# Substitutions in a nanobody against a peptidase A2 domain

The binder covers a patch of strands, adjoining loops and one helix, where nonpolar side chains lie beside charged ones. This surface belongs to a peptidase A2 domain-containing protein from a marine sediment metagenome, and the binder is a 123-residue nanobody (VHH). The structures and binding effects described here may be plausible, but they are computed, not measured.

Target sequence: MKFPYLTLPSITPLGKTIIDKVPILKIEFKEFYLNCMIDTGAHVSMMPAEFGVAIGLNIKRGEPLLITGIDNIAIPSYIHKVEFYVGKILCKIEVAFSEKFKFPYGLLGRRDFFDMFKIHFYQSEGFFELETY

Starting nanobody: QVQLVESGGGLVQAGGSLRLSCAASGATDSLNAMTWFRQAPGKEREFVAAVELISGTTTYLPSVKGRFTISRDNAKNTVYLQMSSLKPEDTAVYYCGGLKVPSPKVYTYADYWGQGTQVTVSS

Predicted complex (target, then binder):
Amino acid sequence: MKFPYLTLPSITPLGKTIIDKVPILKIEFKEFYLNCMIDTGAHVSMMPAEFGVAIGLNIKRGEPLLITGIDNIAIPSYIHKVEFYVGKILCKIEVAFSEKFKFPYGLLGRRDFFDMFKIHFYQSEGFFELETY
Amino acid sequence: QVQLVESGGGLVQAGGSLRLSCAASGATDSLNAMTWFRQAPGKEREFVAAVELISGTTTYLPSVKGRFTISRDNAKNTVYLQMSSLKPEDTAVYYCGGLKVPSPKVYTYADYWGQGTQVTVSS
């Protein structure tokens, strides 16, 4: 399965607009889609708590997990097992949901998701590929 | 919180064109999509168009598809509705909407609303 890189504008500290190439995968739930960044730097996948509520989860009933980023700022999260589709493929992974994660996208980390797909990055050509094992 | 401000409404003759703008401010990093809805006198508010801010994917009300184009500028905090081949039935107050996650398969509401801008199409 072949997917395009997205080009997203970013603003540098000096106010200059730059264009970032990002491997964004749109994943499918029953009534919703979620755009997710494929993030080899993340151990556990992460999603906004508001999305978890929208798909019917009681967020705080998940297993608590404190996630620390590069800046050593810890964010509280709750682990839930979720199901979604990538194309026709049903994926079942554990995801950390956080009220402090305020971006309009999720992160697909190494746990579970990277065991399901070989991920081929062709950034200079503008696409990435997912291949099942 | 997100604030949305529409502009560009006005009076135009049938067959004419008009471009609406919607500027978003505040906690805009949480926005997933921006939308246009409209409400004609005596009618319920109806979906017109949406754009996903990350993917650029667009969705249109069937009756405006091919006549209206939703787009965003490079700064991604402003979206536009280019309206062409306008008809009297397009007369309405046009509302900009902002959506957090998730991306719904069907657009029926928004999390944030602007105050609206009047579009009047005369025959």

Numbering is sequential along each chain and follows no antibody scheme. All substitutions are in the binder, and each mutant is built on, and compared with, the best design so far.

1. In the starting binder, L31 grazes target P104, E52 bonds with target K26 and N35, I54 rests on target N35, P104 and Y105, and V101 meets target L34, P48, F51 and P104. How would L31->I, E52->L, I54->F and V101->T change the interaction? They are predicted to weaken it greatly. No reliable binding arrangement emerges. Losing the salt bridge to target K26 may contribute, but no substitution is isolated.

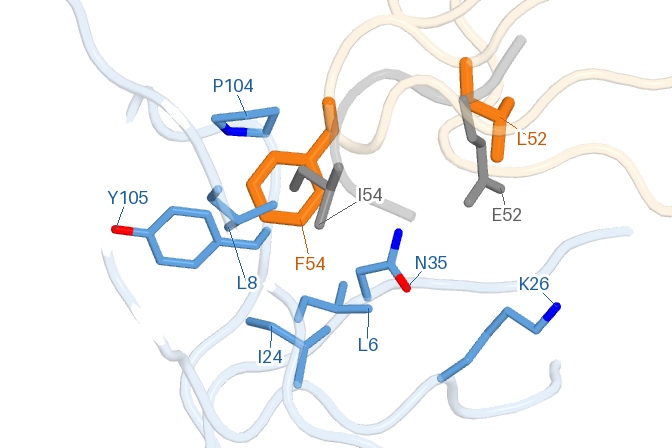
I54->F and E52->L near target K26, N35 and Y105, with old side chains gray, new ones orange and target residues blue. Each close-up shows one of several predicted models, with close polar atoms joined by dashes; the discussion ignores those that don't recur across predictions.

2. Binder P104, in CDR3, lightly touches target E31 and F32. What is the likely effect of P104->Y? Likely a large loss in predicted binding. The mutant cannot be placed on the target with confidence. Proline may matter here by restraining the loop, or tyrosine may be too bulky.

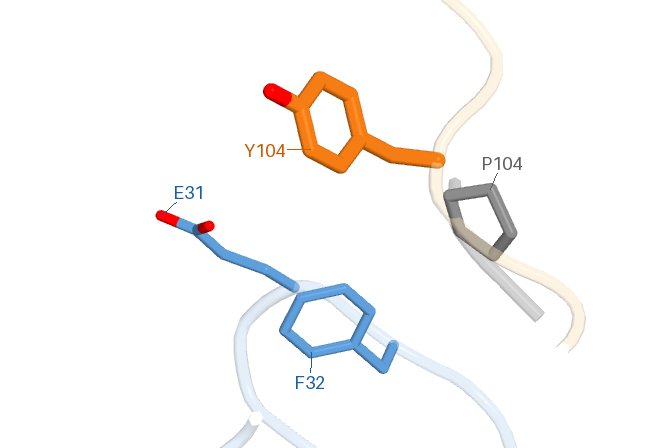
P104->Y laid onto the earlier design's pose, beside target E31 and F32.

3. Binder S103, in CDR3, lies against target Y33, and their backbones share a hydrogen bond. Is S103->I harmful or helpful? Helpful, the prediction says, and this becomes the best design so far. Isoleucine keeps the backbone bond but not the close packing. Binder K105 gains contact with target K30, while binder E52 loses its bond to target N35 and binder K100 packs less against target E50. These contacts do not explain the gain. Perhaps a beta-branched residue favors the extended backbone that pairs with a strand.

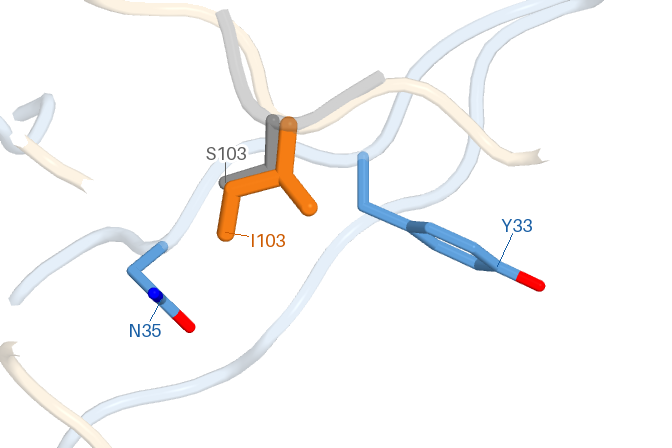
S103->I beside target Y33 and N35.

4. Binder L31 brushes target P104, and binder S55 brushes target L6 and K26. In CDR3, I103 pairs with target Y33 and P104 rests on target F32. Are L31->Q, S55->G, I103->L and P104->E affinity-enhancing, affinity-reducing or affinity-neutral? Strongly affinity-reducing, as modelled. No dependable complex results. Losing both the beta branch and the proline could loosen CDR3, although the other substitutions may share the blame.

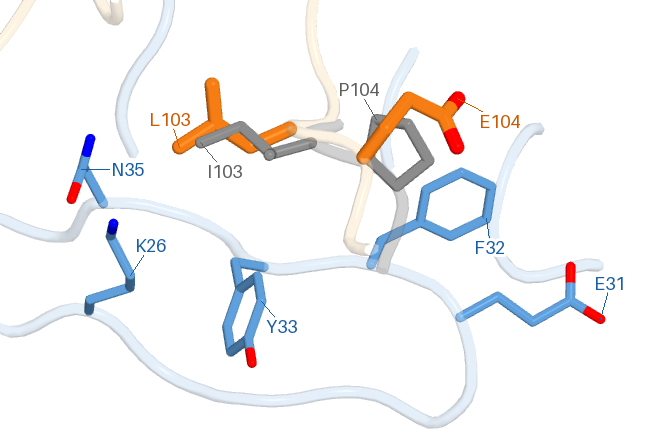
I103->L and P104->E near target E31, F32, Y33 and N35.

5. Binder I103 and P104 sit at target Y33 and F32, respectively. What happens to predicted affinity with I103->T and P104->R? It falls sharply. The binder's position becomes uncertain. Threonine keeps the beta branch, so suspicion leans toward the loss of proline, without proof.

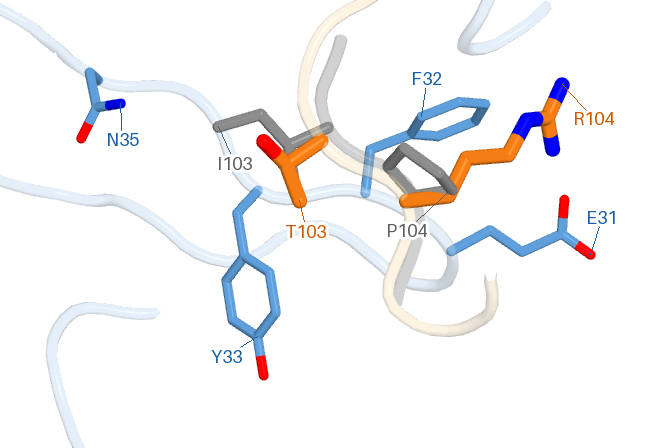
P104->R and I103->T near target E31, F32, Y33 and N35.

6. Binder L31 skims target P104, binder S55 skims target L6 and K26, binder K100 forms a salt bridge with target E50, and binder P104 contacts target F32. Which label fits L31->V, S55->H, K100->F and P104->F: beneficial, detrimental or neutral? Highly detrimental, by prediction. No trustworthy bound structure is found. The salt bridge and the proline disappear together, and either loss could matter.

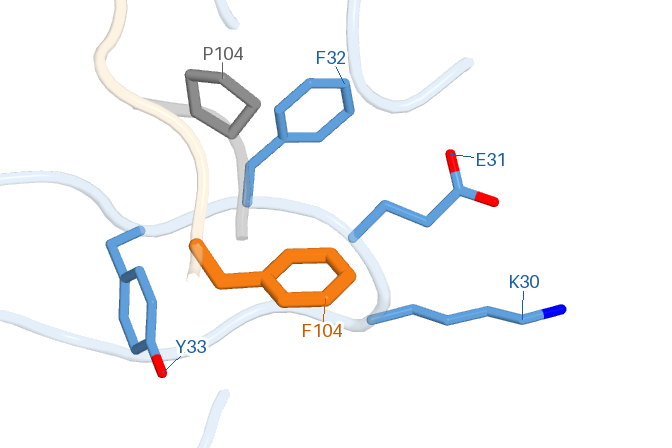
P104->F laid onto the earlier design's pose, near target K30, E31, F32 and Y33.

7. Binder P102, in CDR3, nestles against target F32, F51 and A54. How would P102->Y change the interaction? It is expected to weaken it severely. The mutant has no convincing placement. An aromatic ring suits such a nonpolar patch in principle, but this version of the loop may not accommodate it.

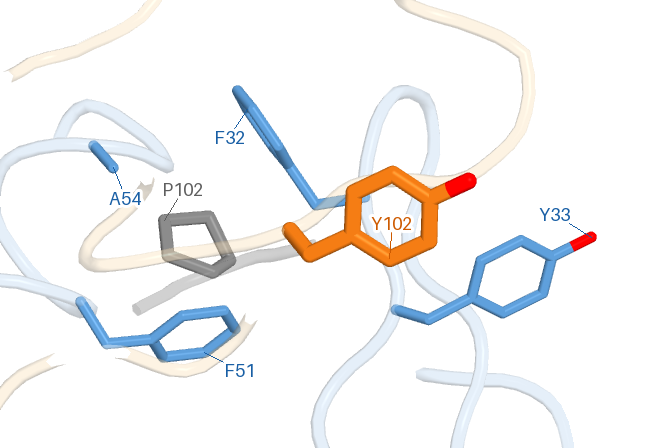
P102->Y laid onto the earlier design's pose, near target F32, Y33, F51 and A54.

8. In the best design so far, binder V101 only grazes target L34, F51, F103 and P104. What is the likely effect of V101->M? Likely no real change in predicted binding, so valine stays. The longer methionine settles against target L34, P48, F51 and P104. The cost of ordering its flexible side chain may cancel the benefit of closer contact.

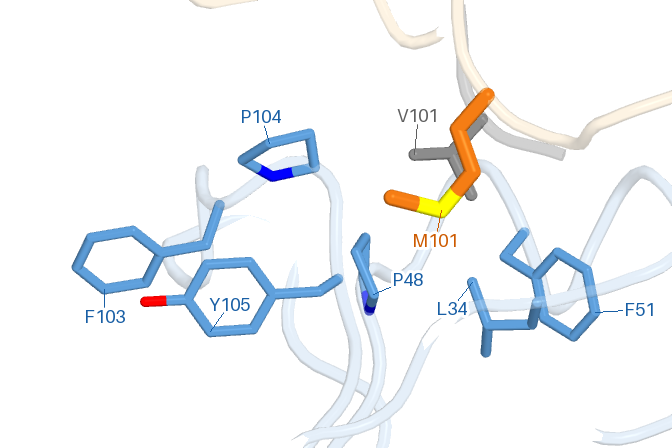
V101->M among target L34, P48, F51 and P104.

9. Binder I54 rests on target N35, P104 and Y105, binder K100 pairs with target E50, and binder I103 bonds to target Y33. Binder K105 forms a salt bridge with target E28, hydrogen-bonds to the target backbone at F29, K30 and E31, and contacts target Y33. Are I54->G, K100->G, I103->F and K105->E harmful or helpful? Very harmful, the prediction suggests. No clear binding arrangement survives. The glycines remove side-chain contacts, and the new glutamate probably repels target E28 and E31.

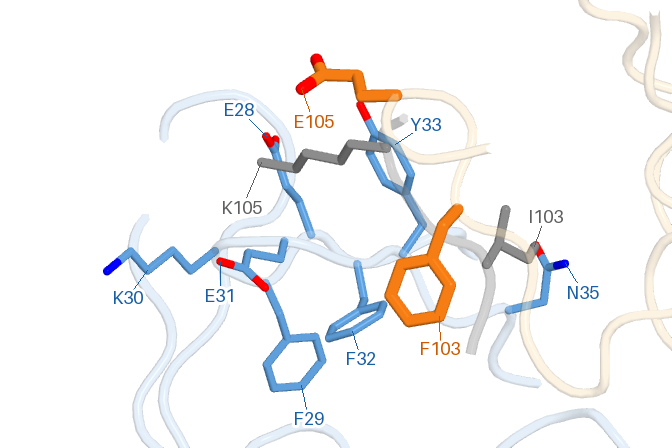
K105->E and I103->F laid onto the earlier design's pose, along target E28 to Y33 and N35.

10. In CDR1, D29 makes slight contact with target P104, and S30 has no steady partner. Are D29->L and S30->W affinity-enhancing, affinity-reducing or affinity-neutral? Affinity-enhancing, as computed, and both are carried forward. Binder W30 lies against target E50 and K102, while binder L29 brushes target P9, I11 and P104. The larger, less polar side chains probably bury more surface, though their contributions cannot be separated.

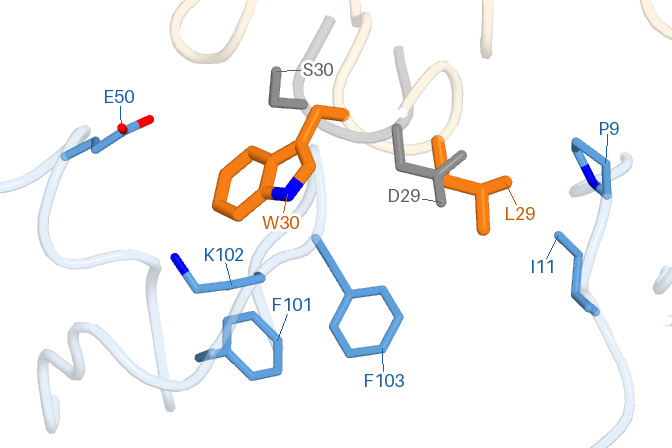
S30->W and D29->L near target P9, I11, E50 and K102.

11. Binder V101 now sits against target P48, F51 and P104. How does predicted affinity respond to V101->F? It drops steeply. The complex can no longer be modelled reliably. Since flexible methionine is tolerated in mutant 8, the trouble may be the rigid, wide ring.

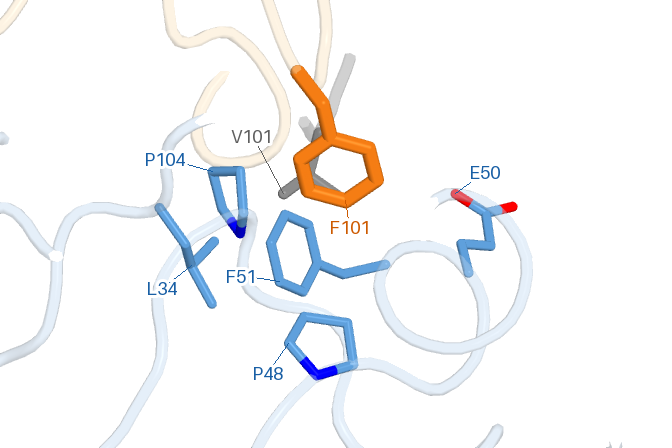
V101->F among target L34, P48, E50, F51 and P104.

12. Binder S55 skims target L6, binder L99 has no lasting contact, binder V101 meets target P48, F51 and P104, and binder P102 meets target F32, F51 and A54. Are S55->P, L99->Q, V101->T and P102->Y beneficial, detrimental or neutral? Beneficial, by prediction, and all four join the best design so far. Binder T101 contacts target P48 and hydrogen-bonds to target E50, and binder Y102 covers the same patch as the proline. Binder P55 and Q99 add no contacts. Binder W30 shifts from target K102 to target L8, P104 and Y105. Tyrosine alone fares badly in mutant 7, so its value seems to depend on its surroundings, possibly the adjacent threonine or the altered CDR1.

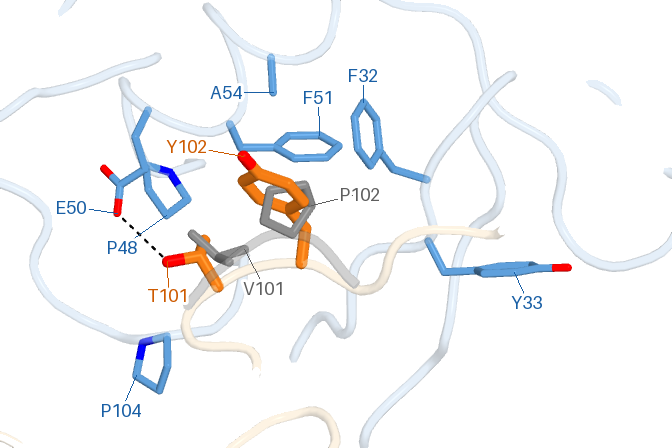
P102->Y and V101->T near target F32, P48, E50, F51 and A54.

13. Binder K105 still holds its salt bridge to target E28 and its hydrogen bonds to the target backbone at F29, K30 and E31. How would K105->P change the interaction? It would weaken it greatly, according to the prediction. The binder finds no credible position. Proline has neither a positive charge nor a backbone NH, so it presumably cannot sustain this network.

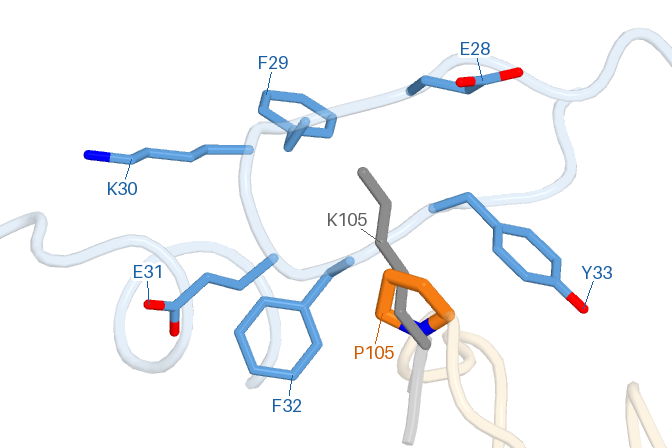
K105->P beside target E28 to Y33.

14. Binder W30 lies on target L8, P104 and Y105, binder T101 on target P48 and E50, and binder Y102 on target F32, F51 and A54. Binder Y109 has no steady target partner. What is the likely effect of W30->S, T101->L, Y102->F and Y109->N? Likely a large loss in predicted binding. Serine merely grazes target P104, leucine keeps the packing but loses the hydrogen bond to target E50, and phenylalanine keeps tyrosine's partners. In CDR2, L53 leaves target L6 and L8, and I54 trades target K26 for L8 and N35. The missing tryptophan and hydrogen bond are plausible causes.

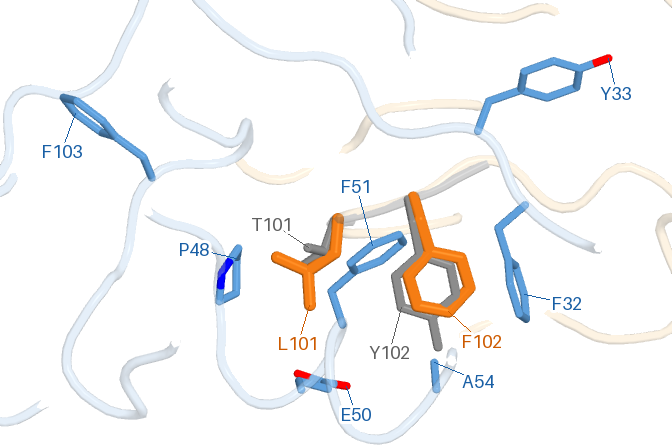
Y102->F and T101->L near target F32, P48, E50, F51 and A54.

15. Binder L29 contacts target I11, binder L53 contacts target L6 and L8, and binder Y102 covers target F32, F51 and A54, while binder Y109 lacks a regular target contact. Are L29->F, L53->R, Y102->I and Y109->A harmful or helpful? Very harmful, as modelled. Phenylalanine only brushes target P104, arginine only brushes target L8 and P9, and isoleucine misses target A54. Binder W30 exchanges target L8 for F103, and binder P104 slips off target F32. Nonpolar packing thins in several places, and a charge probably suits the target's leucines poorly.

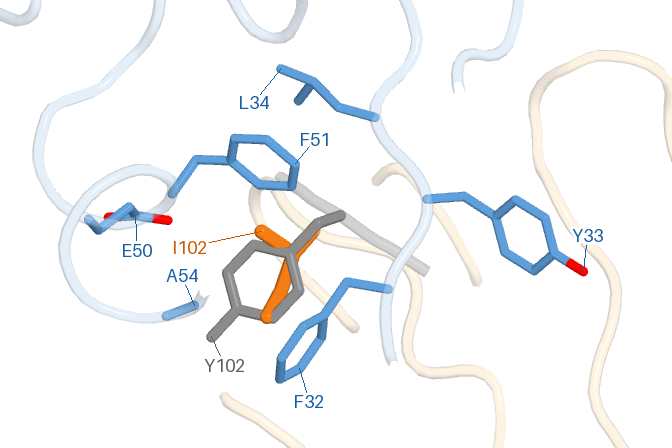
Y102->I near target F32, L34, F51 and A54.

16. Binder Y102 rests on target F32, F51 and A54, and binder I103 both bonds to and lies against target Y33. Are Y102->P and I103->T affinity-enhancing, affinity-reducing or affinity-neutral? Strongly affinity-reducing, by prediction. Proline falls short of target A54, and threonine retains only the backbone bond. Binder W30 loses target L8 and Y105, and binder N32 loses its bond to the backbone of target P104. This suggests that CDR3 helps determine how CDR1 sits.

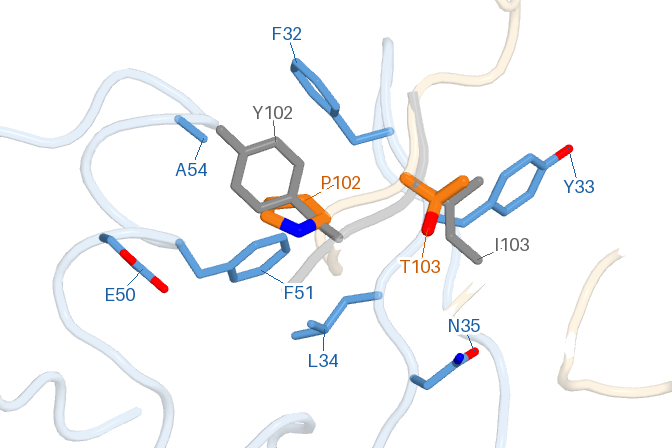
Y102->P and I103->T near target F32, Y33, F51 and A54.

The best design overall is mutant 12, which is predicted to be far better than the start. It carries D29->L, S30->W, S55->P, L99->Q, V101->T, P102->Y and S103->I.

Final nanobody: QVQLVESGGGLVQAGGSLRLSCAASGATLWLNAMTWFRQAPGKEREFVAAVELIPGTTTYLPSVKGRFTISRDNAKNTVYLQMSSLKPEDTAVYYCGGQKTYIPKVYTYADYWGQGTQVTVSS

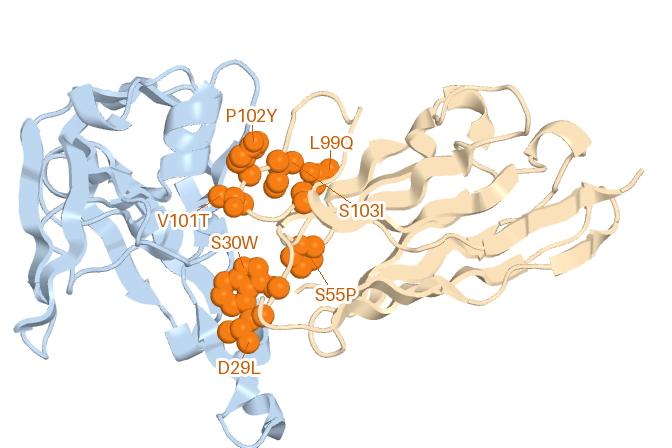
The whole final complex, with the target pale blue, the binder pale orange and side chains that differ from the start as orange spheres.

The predictions favor a CDR3 that pairs its backbone with target Y33, with isoleucine at binder position 103 and proline at 104. Lysines at binder positions 100 and 105 flank this stretch and meet target E50 and E28. Binder T101 offers target E50 a hydrogen bond, and binder Y102 covers target F32, F51 and A54, though these two are favored only as part of a group of substitutions.

Beyond CDR3, the predictions favor large nonpolar side chains: binder L29 at target I11, binder W30 at target L8, P104 and Y105, and binder L53 at target L6 and L8. Binder N32 hydrogen-bonds to target N35 and P104, while target K26 receives a salt bridge from binder E52 and packing from binder I54.

In the binder, the predictions argue against replacing P104 or K105, putting phenylalanine at 101, or introducing tyrosine at 102 on its own. Mutants that remove binder W30, E52, L53 or K100 also fare poorly, but always alongside other substitutions, so the case for each of those residues is less certain.